# Antibody Fv variants against a bacterial sensory transduction regulator

The target is a sensory transduction regulator from Alphaproteobacteria: MSLIDTDFEQAPNPVDTIEDVAALNDWSFERLGDDEISISVKGSWCDYHISFSWMEELEALHLAAAFDLKVPEPRKTEIVRLLALVNEQMWMGHFDLWNREGIVIFRQSLLLAGGVQASSQQIEVMLSHALEACERYYQAFQFVVWAGKTAQEAVNTALFETVGEA

The starting Fv, with its heavy chain (HC) and light chain (LC) each numbered sequentially: VH: EVQLVQSGAEVKKPGESLKISCKGSGYLFEVFILGWVRQMPGKGLEWMGIIYPLASYARYSPSFQGQVTISADKSITTAYLQWSSLKASDTAMYYCARFVFGRGTHEAHWGQGTLVTVSS VL: DIVMTQTPLSSPVTLGQPASISCRSSQSLLLPDGYTMLYWLQQRPGQPPRLLIYEVSNRLSGVPDRFSGSGAGTDFTLKISRVEAEDVGVYYCMQALRWPRTFGGGTKVEIK

Folding the sequences together gives this model.
């Protein structure tokens, strides 16, 4: 008789792994069912609200990070220009404007199709890259929304170019 | 604002162990890649490896794989470079560095260096 | 490993005169989308290195416009249009296209 319970030997739900990572790092988190977890991470500029969604049909883990930065209607066109400039600067992930809500979000997906599994290190590196992007570019979005700068001025002003010395 | 402060100079004998440190401040330490660079006396620069502190994931240049250990303790925002058994050829200046390799925008911050001297 | 070869090894120059530093990589540093993973660093005497130029020709903030980078594929050049006393030091090219990241051997710029 062969084994009949192969489900017990499948890799953990990627959200289960993320919950373990969040608990290990003492992050504030809320599990929203089997397929979604929300994490709050204190950053240099604001608290970042990270949601992970397991999109089982696509076999993809989706990350979305929200700034809680509301974009007023008169600034939305300039934010769209800023998105193009900022997204060109990045290798992975992208910023979007959720137009109906006026919220800037960062998004990235990890495709697991083909029978692969995400390790905790992959998830942590993915989160690391997302948070790094948020840390680097938050001020550019703030300059467009609050200081009324053009997209190009905002990127130029927000760039932290340093000659590294301790 | 971003600062990388390294531990002080070391004088050691062959066969001894050593762990040197790099403390980061002024930024969210755990989410930025930190690396180690060696500069042998009178020579150029060479990358030793990098670490993702959040993931505790280190990646080594091939010539340093198995020769050193790179680690980090995010609770005290400190990265480490460690030898289990020093050789005279490990005499060098060692820098930690925080590089951000964006497609267009880049940042680089360096520690002040730690001179390690290994001699009988 | 991608080998980065710099020439000259030493570049003594008269104040106010130009300096030119060549860097050649053992393979192309060009990505399919047109990005080239080539960087220039400066190390002044007794100091840590600092990043001057990213993606062949883009100066970091605070880097004087007398520094310029150019090149494509495997051949790259750093020029200093008018060398000043503060420009004394060793200059390195670096690639970050393939692991491990590698530096050129360095070019020492000094005043005659």
């Amino acid at each position: 008789m062969s084994l009949i319970d192969t489900d017990f030997e499948q890799a953990p739900n990627p959200v289960d792994t993320i919950e373990d990572v969040a608990a290990l790092n003492d992050w504030s988190f809320e599990r929203l069912g089997d397929d979604e977890i929300s994490i709050s991470v204190k950053g240099s500029w604001c608290d970042y609200h990270i949601s992970f969604s397991w999109m089982e049909e696509l076999e993809a883990l989706h990350l979305a990070a929200a700034f809680d930065l509301k974009v007023p209607e008169p600034r939305k066109t300039e934010i769209v220009r800023l998105l193009a400039l900022v997204n060109e600067q990045m290798w992975m992930g992208h910023f979007d404007l959720w137009n109906r809500e006026g919220i800037v979000i960062f998004r990235q997906s990890l495709l697991l199709a083909g029978g692969v599994q995400a390790s905790s290190q992959q998830i942590e590196v993915m989160l690391s890259h997302a948070l790094e992007a948020c840390e680097r570019y938050y001020q550019a979005f703030q300059f467009v929304v609050w200081a009324g700068k053009t997209a190009q001025e905002a990127v130029n002003t927000a760039l932290f170019e340093t000659v590294g010395e301790a | 604002e971003v600062q990388l402060v390294q531990s002080g100079a070391e004088v050691k004998k062959p066969g001894e162990s050593l762990k040197i440190s790099c403390k980061g401040s002024g930024y969210l330490f755990e989410v930025f890649i930190l690396g180690w660079v060696r500069q042998m006396p009178g020579k150029g620069l060479e990358w030793m490896g990098i670490i993702y502190p959040l993931a505790s994931y280190a990646r080594y240049s091939p010539s340093f794989q198995g020769q050193v250990t790179i680690s980090a303790d995010k609770s005290i925002t400190t990265a480490y470079l460690q030898w289990s058994s020093l050789k005279a050829s490990d005499t060098a200046m060692y820098y930690c560095a925080r590089f951000v390799f964006g497609r267009g925008t880049h940042e680089a911050h360096w520690g002040q260096g730690t001179l390690v001297t290994v001699s009988s | 490993d991608i080998v980065m070869t710099q020439t000259p090894l030493s570049s003594p120059v008269t104040l106010g005169q130009p300096a030119s530093i060549s860097c050649r990589s053992s393979q192309s540093l060009l990505l399919p989308d047109g990005y080239t993973m080539l960087y220039w660093l400066q190390q002044r005497p007794g100091q840590p290195p600092r990043l001057l130029i990213y993606e062949v020709s883009n100066r970091l903030s605070g880097v004087p416009d007398r520094f310029s980078g150019s090149g494509a594929g495997t051949d790259f050049t750093l020029k200093i249009s008018r060398v000043e006393a503060e420009d004394v030091g060793v200059y390195y090219c670096m690639q970050a296209l393939r692991w491990p990241r590698t530096f050129g051997g360095g070019t020492k710029v000094e005043i005659k």

All structures and binding effects described here are computed predictions, not bench measurements.

## Trial 1: HC Arg103Asn

HC Arg103Asn is expected to reduce affinity sharply relative to the start, which remains the running best. This CDR-H3 arginine lies against target Gln89 and Trp91 and hydrogen-bonds to the backbone of target Glu88 and Gln89. With asparagine, the Fv cannot be placed reliably, suggesting that this patch needs arginine's reach, its charge, or both.

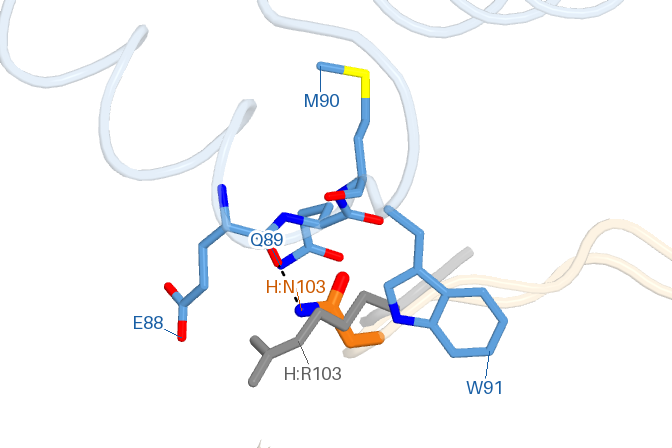
HC Arg103Asn is shown with the old side chain in gray, the new one in orange, and target Glu88, Gln89, Met90 and Trp91 in blue. Each close-up shows one of several predicted models, with close polar atoms joined by dashes; the discussion ignores those that don't recur across predictions.

## Trial 2: HC Ala108Gly

HC Ala108Gly is expected to enhance affinity and becomes the running best. The CDR-H3 alanine has no lasting target contact, whereas glycine forms a backbone-to-backbone hydrogen bond with target Gly164. Elsewhere, HC Tyr52 gains a hydrogen bond to target His129, as does LC Tyr35 to target Glu88, while CDR-H3 gives up some backbone bonds to target Gln89 and Trp91. Glycine's flexibility may let the loop settle differently.

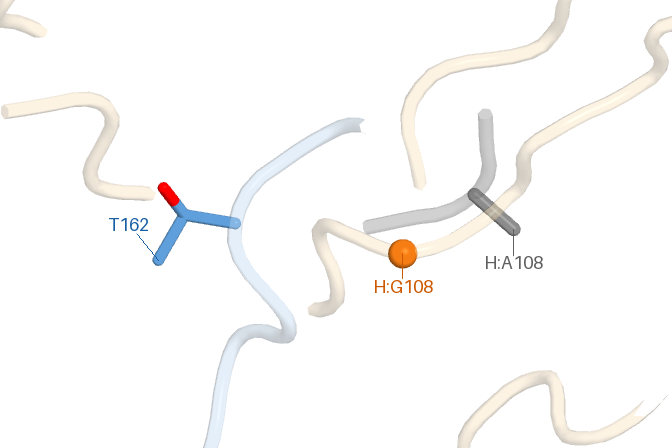
HC Ala108Gly appears near target Thr162.

## Trial 3: HC Ile33Ser and LC Leu60Asp

Together, HC Ile33Ser and LC Leu60Asp are expected to reduce affinity greatly, so neither is kept. The isoleucine only grazes target His129, and the leucine target Val163, yet the variant has no dependable binding mode. Both edits replace a hydrophobic side chain with a polar one, which might disturb loop support as well as contact. Their effects cannot be separated.

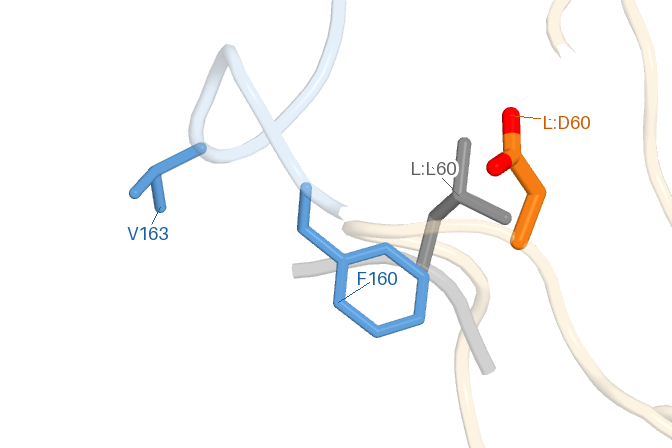
LC Leu60Asp is drawn with target Phe160 and Val163.

## Trial 4: HC Leu28Asp

A large reduction in affinity is expected from HC Leu28Asp, and it is dropped. In CDR-H1, leucine rests against target Glu135. Aspartate puts a negative charge beside that glutamate, so repulsion probably adds to the loss of nonpolar packing.

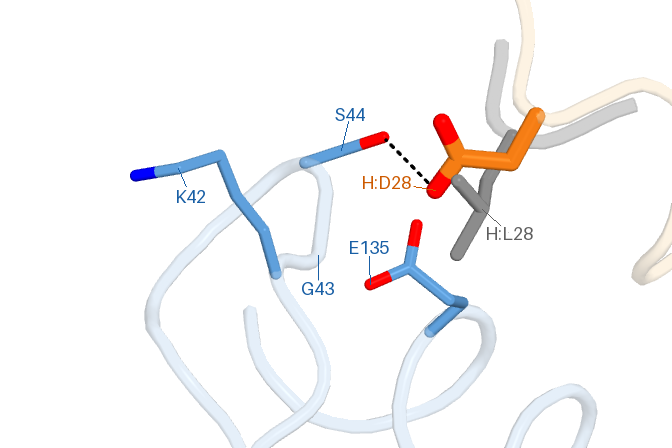
HC Leu28Asp is shown beside target Lys42, Gly43, Ser44 and Glu135.

## Trial 5: HC Ile33Gly and HC Tyr57Asn

HC Ile33Gly with HC Tyr57Asn is expected to reduce affinity severely, leaving the running best in place. The CDR-H2 tyrosine covers Gln121 and Val125 on a target helix, and the isoleucine brushes target His129. With both shortened, no convincing complex emerges. Losing the ring could be responsible, but so could losing the isoleucine, which trial 3 also removes.

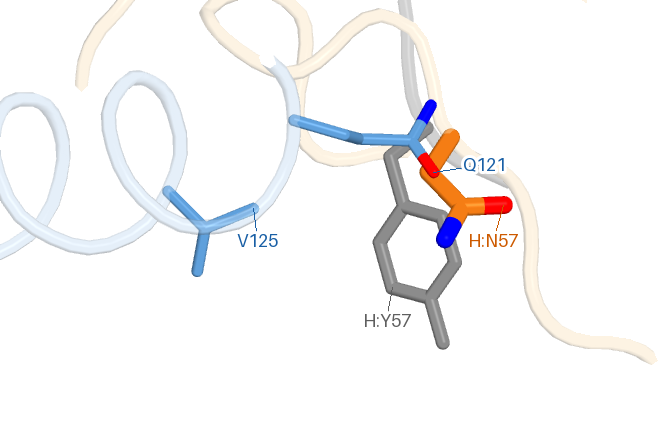
HC Tyr57Asn, overlaid on the earlier design's pose, appears with target Gln121 and Val125.

## Trial 6: HC Tyr52Gln and LC Ser61Met

For HC Tyr52Gln plus LC Ser61Met, the expectation is much reduced affinity, and both are discarded. The tyrosine sits against target Val125 and His129 and hydrogen-bonds to the histidine, while the serine only skims target Phe160. The variant's placement is uncertain. Glutamine can form hydrogen bonds but lacks a broad aromatic face, a plausible cause that this pairing does not isolate.

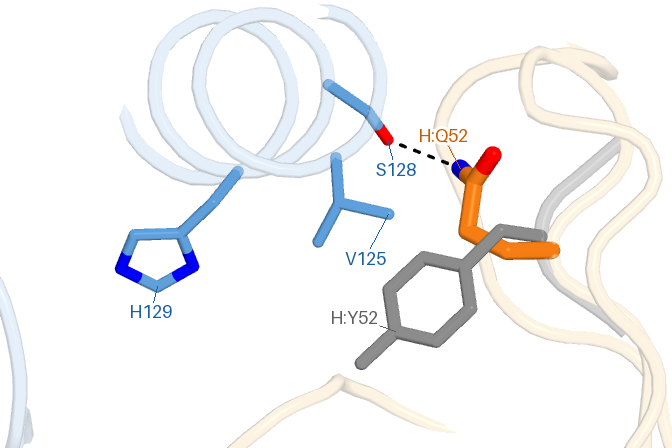
HC Tyr52Gln is drawn next to target Val125, Ser128 and His129.

## Trial 7: HC Val31Thr and LC Ser61Phe

Combining HC Val31Thr with LC Ser61Phe is expected to reduce affinity steeply, so the running best stands. Threonine preserves valine's contact with target Leu131 and its backbone hydrogen bond to target Ser128. Phenylalanine meets target Phe160 more fully than serine does, and CDR-H3 gains hydrogen bonds to target Gln89 and Arg136. These contacts do not explain the loss.

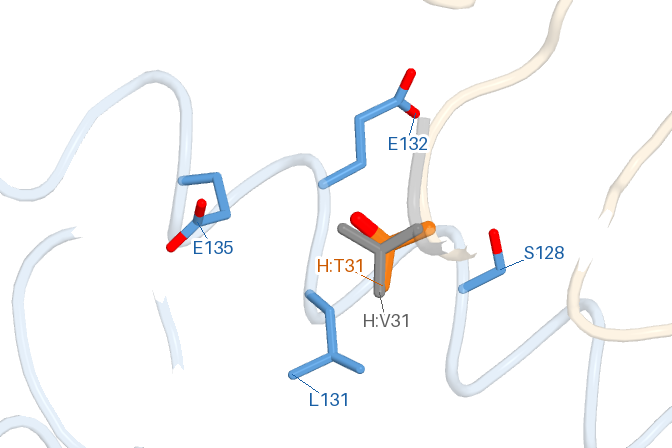
HC Val31Thr appears among target Ser128, Leu131, Glu132 and Glu135.

## Trial 8: HC Val100Glu and HC Gly104Asp

HC Val100Glu and HC Gly104Asp together are expected to leave affinity about the same and are not carried forward. The original CDR-H3 residues make only glancing contacts. Both acids form salt bridges with target Arg136, and the aspartate also engages target Gln89 and Leu159. However, the new glutamate lies near target Glu132, where repulsion, along with the cost of stripping water from the charges, may cancel the gains.

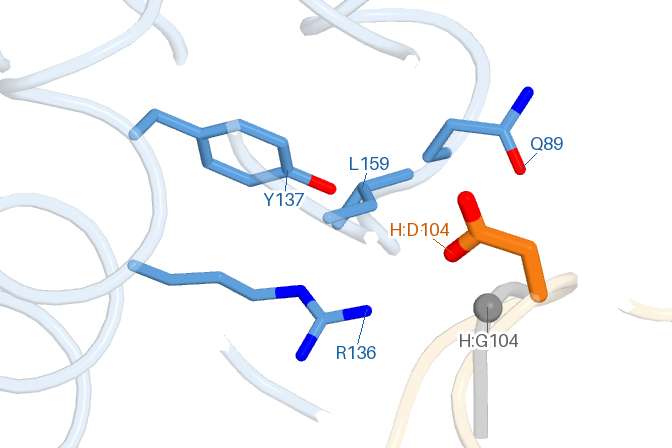
HC Gly104Asp is shown with target Gln89, Arg136, Tyr137 and Leu159.

## Trial 9: HC His109Lys

Little change in affinity is expected from HC His109Lys, and histidine stays. It touches target Thr162 only lightly, and lysine finds no consistent partner. In this design, the contact seems to contribute little.

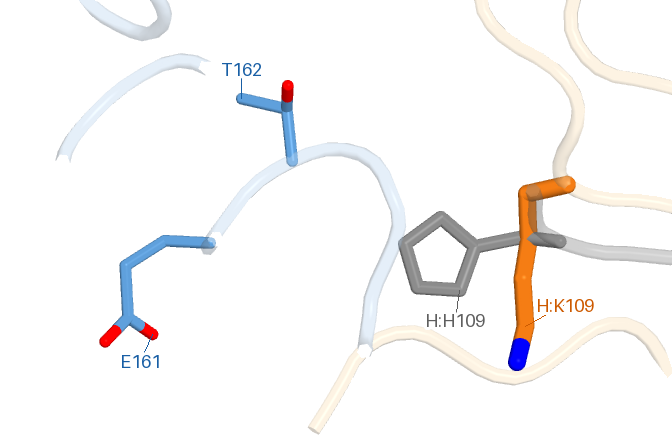
HC His109Lys is drawn near target Glu161 and Thr162.

## Trial 10: HC Val31Tyr and HC Tyr52Gln

HC Val31Tyr paired with HC Tyr52Gln is expected to reduce affinity drastically, and the pair is set aside. In the running best, HC Val31 contacts target Ser128 and Leu131, and HC Tyr52 contacts Val125 and His129 on the same target helix. The variant yields no trustworthy arrangement. This echoes trial 6, though crowding by the new tyrosine could also contribute.

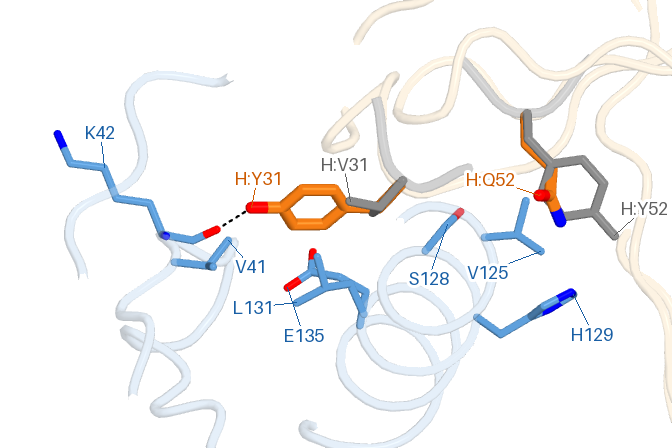
HC Val31Tyr and HC Tyr52Gln appear with target residues including Val125, Ser128, His129 and Leu131.

## Trial 11: HC Val100Tyr and HC His106Ala

HC Val100Tyr with HC His106Ala is expected to enhance affinity, and both join HC Ala108Gly in the running best. Tyrosine lies against target Glu132 and Arg136, which valine hardly reaches. Alanine gives up histidine's faint contacts with target Arg136 and Leu159 through Glu161. Meanwhile, HC Phe101 regains its backbone hydrogen bond to target Trp91, and HC Val31 loses its bond to target Ser128.

A neutral ring may suit neighboring opposite charges because it can cover both side chains without repelling either. Still, neither edit is tested alone, so the credit belongs to the pair.

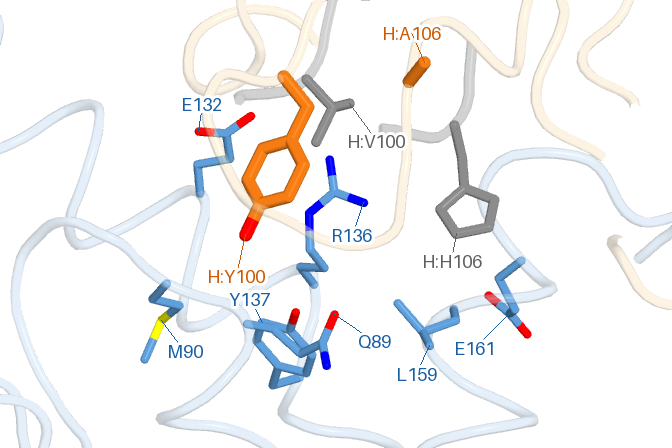
HC Val100Tyr and HC His106Ala are shown with target residues including Glu132, Arg136, Leu159 and Glu161.

## Trial 12: HC Val31Trp

Against the new running best, HC Val31Trp is expected to reduce affinity, so valine remains. Tryptophan keeps the contact with target Leu131 and extends to target Val41, Gly43, Tyr48 and Glu135, while HC Leu28 also picks up target Gly43. The wider footprint does not account for the result, although fitting so large a ring may strain the loop.

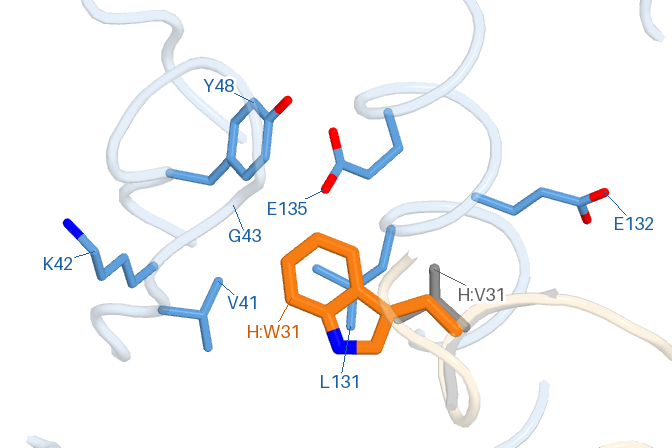
HC Val31Trp is drawn among target residues including Val41, Gly43, Tyr48, Leu131 and Glu135.

## Trial 13: HC Gly104Phe

With HC Gly104Phe, affinity is expected to hold roughly steady, and the edit is not adopted. Phenylalanine turns glycine's marginal contact with target Gln89 into fuller packing. The site apparently has room for bulk but offers little reward for it.

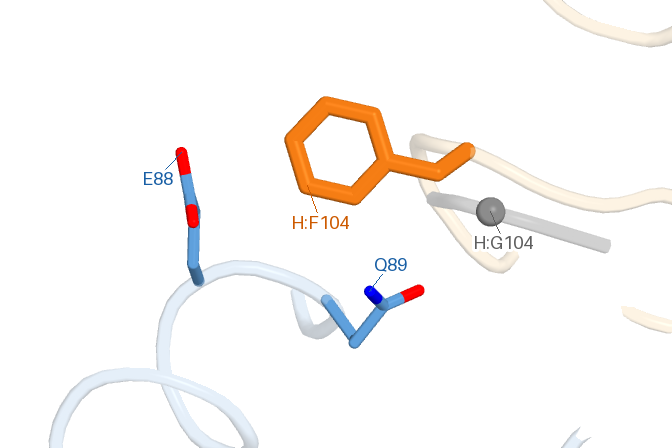
HC Gly104Phe appears beside target Glu88 and Gln89.

## Trial 14: HC Leu28Ala and LC Ser61Glu

HC Leu28Ala plus LC Ser61Glu is expected to reduce affinity, and neither is retained. Where leucine leans on target Glu135, alanine makes only slight contact with it and with target Gly43 and Ser44. The new glutamate meets target Phe160, as serine does in the running best, and HC Phe101 gains contact with target His129. Lost leucine packing would fit trial 4, but the added charge could also matter.

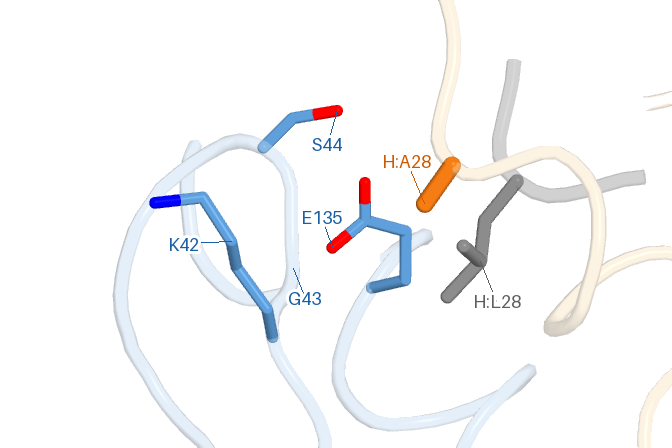
HC Leu28Ala is shown with target Lys42, Gly43, Ser44 and Glu135.

## The overall best and what the predictions favor

The best design comes from trial 11. It carries HC Ala108Gly, HC Val100Tyr and HC His106Ala, which together are expected to enhance affinity greatly over the start.

Its sequence is: VH: EVQLVQSGAEVKKPGESLKISCKGSGYLFEVFILGWVRQMPGKGLEWMGIIYPLASYARYSPSFQGQVTISADKSITTAYLQWSSLKASDTAMYYCARFYFGRGTAEGHWGQGTLVTVSS VL: DIVMTQTPLSSPVTLGQPASISCRSSQSLLLPDGYTMLYWLQQRPGQPPRLLIYEVSNRLSGVPDRFSGSGAGTDFTLKISRVEAEDVGVYYCMQALRWPRTFGGGTKVEIK

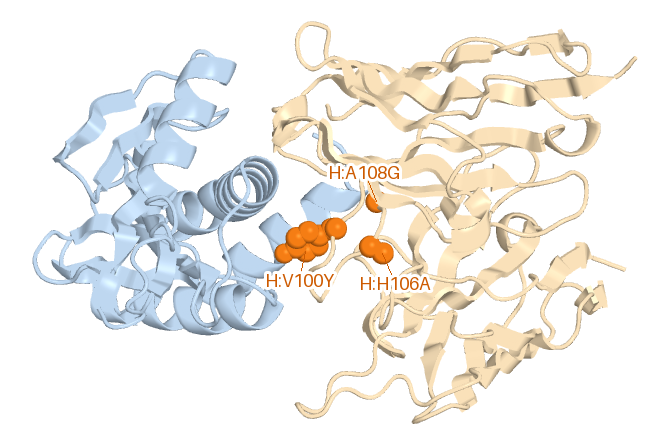
The whole final complex shows the target in pale blue, the binder in pale orange, and side chains that differ from the start as orange spheres.

The predictions favor hydrophobic and aromatic side chains along the target's helical stretch from Gln121 to Arg136. HC Tyr57, Leu54 and Tyr52 cover its earlier part, with HC Tyr52 also hydrogen-bonding to target His129. Farther along, a compact HC Val31 meets target Leu131, while HC Leu28, Phe32 and Tyr100 lay uncharged surfaces over target Glu132, Glu135 and Arg136.

At target Glu88 through Trp91, they favor a long, positive HC Arg103, which forms a salt bridge with that glutamate in the final model, supported by LC Leu31, Tyr35 and Met37. Near the target's C-terminus, LC Leu60, LC Ser61 and HC His109 supply contacts. Glycine is preferred to alanine at HC 108, although its bond to target Gly164 is not among the final model's main contacts. HC 104 and 109 appear tolerant of change.

The clearest things to avoid are an acid at HC 28, asparagine at HC 103 and tryptophan at HC 31. Paired edits also argue, less directly, against replacing HC Ile33, Tyr52 or Tyr57, or LC Leu60 or Ser61. Extra contacts alone are a poor guide, since several variants add them without improving predicted affinity.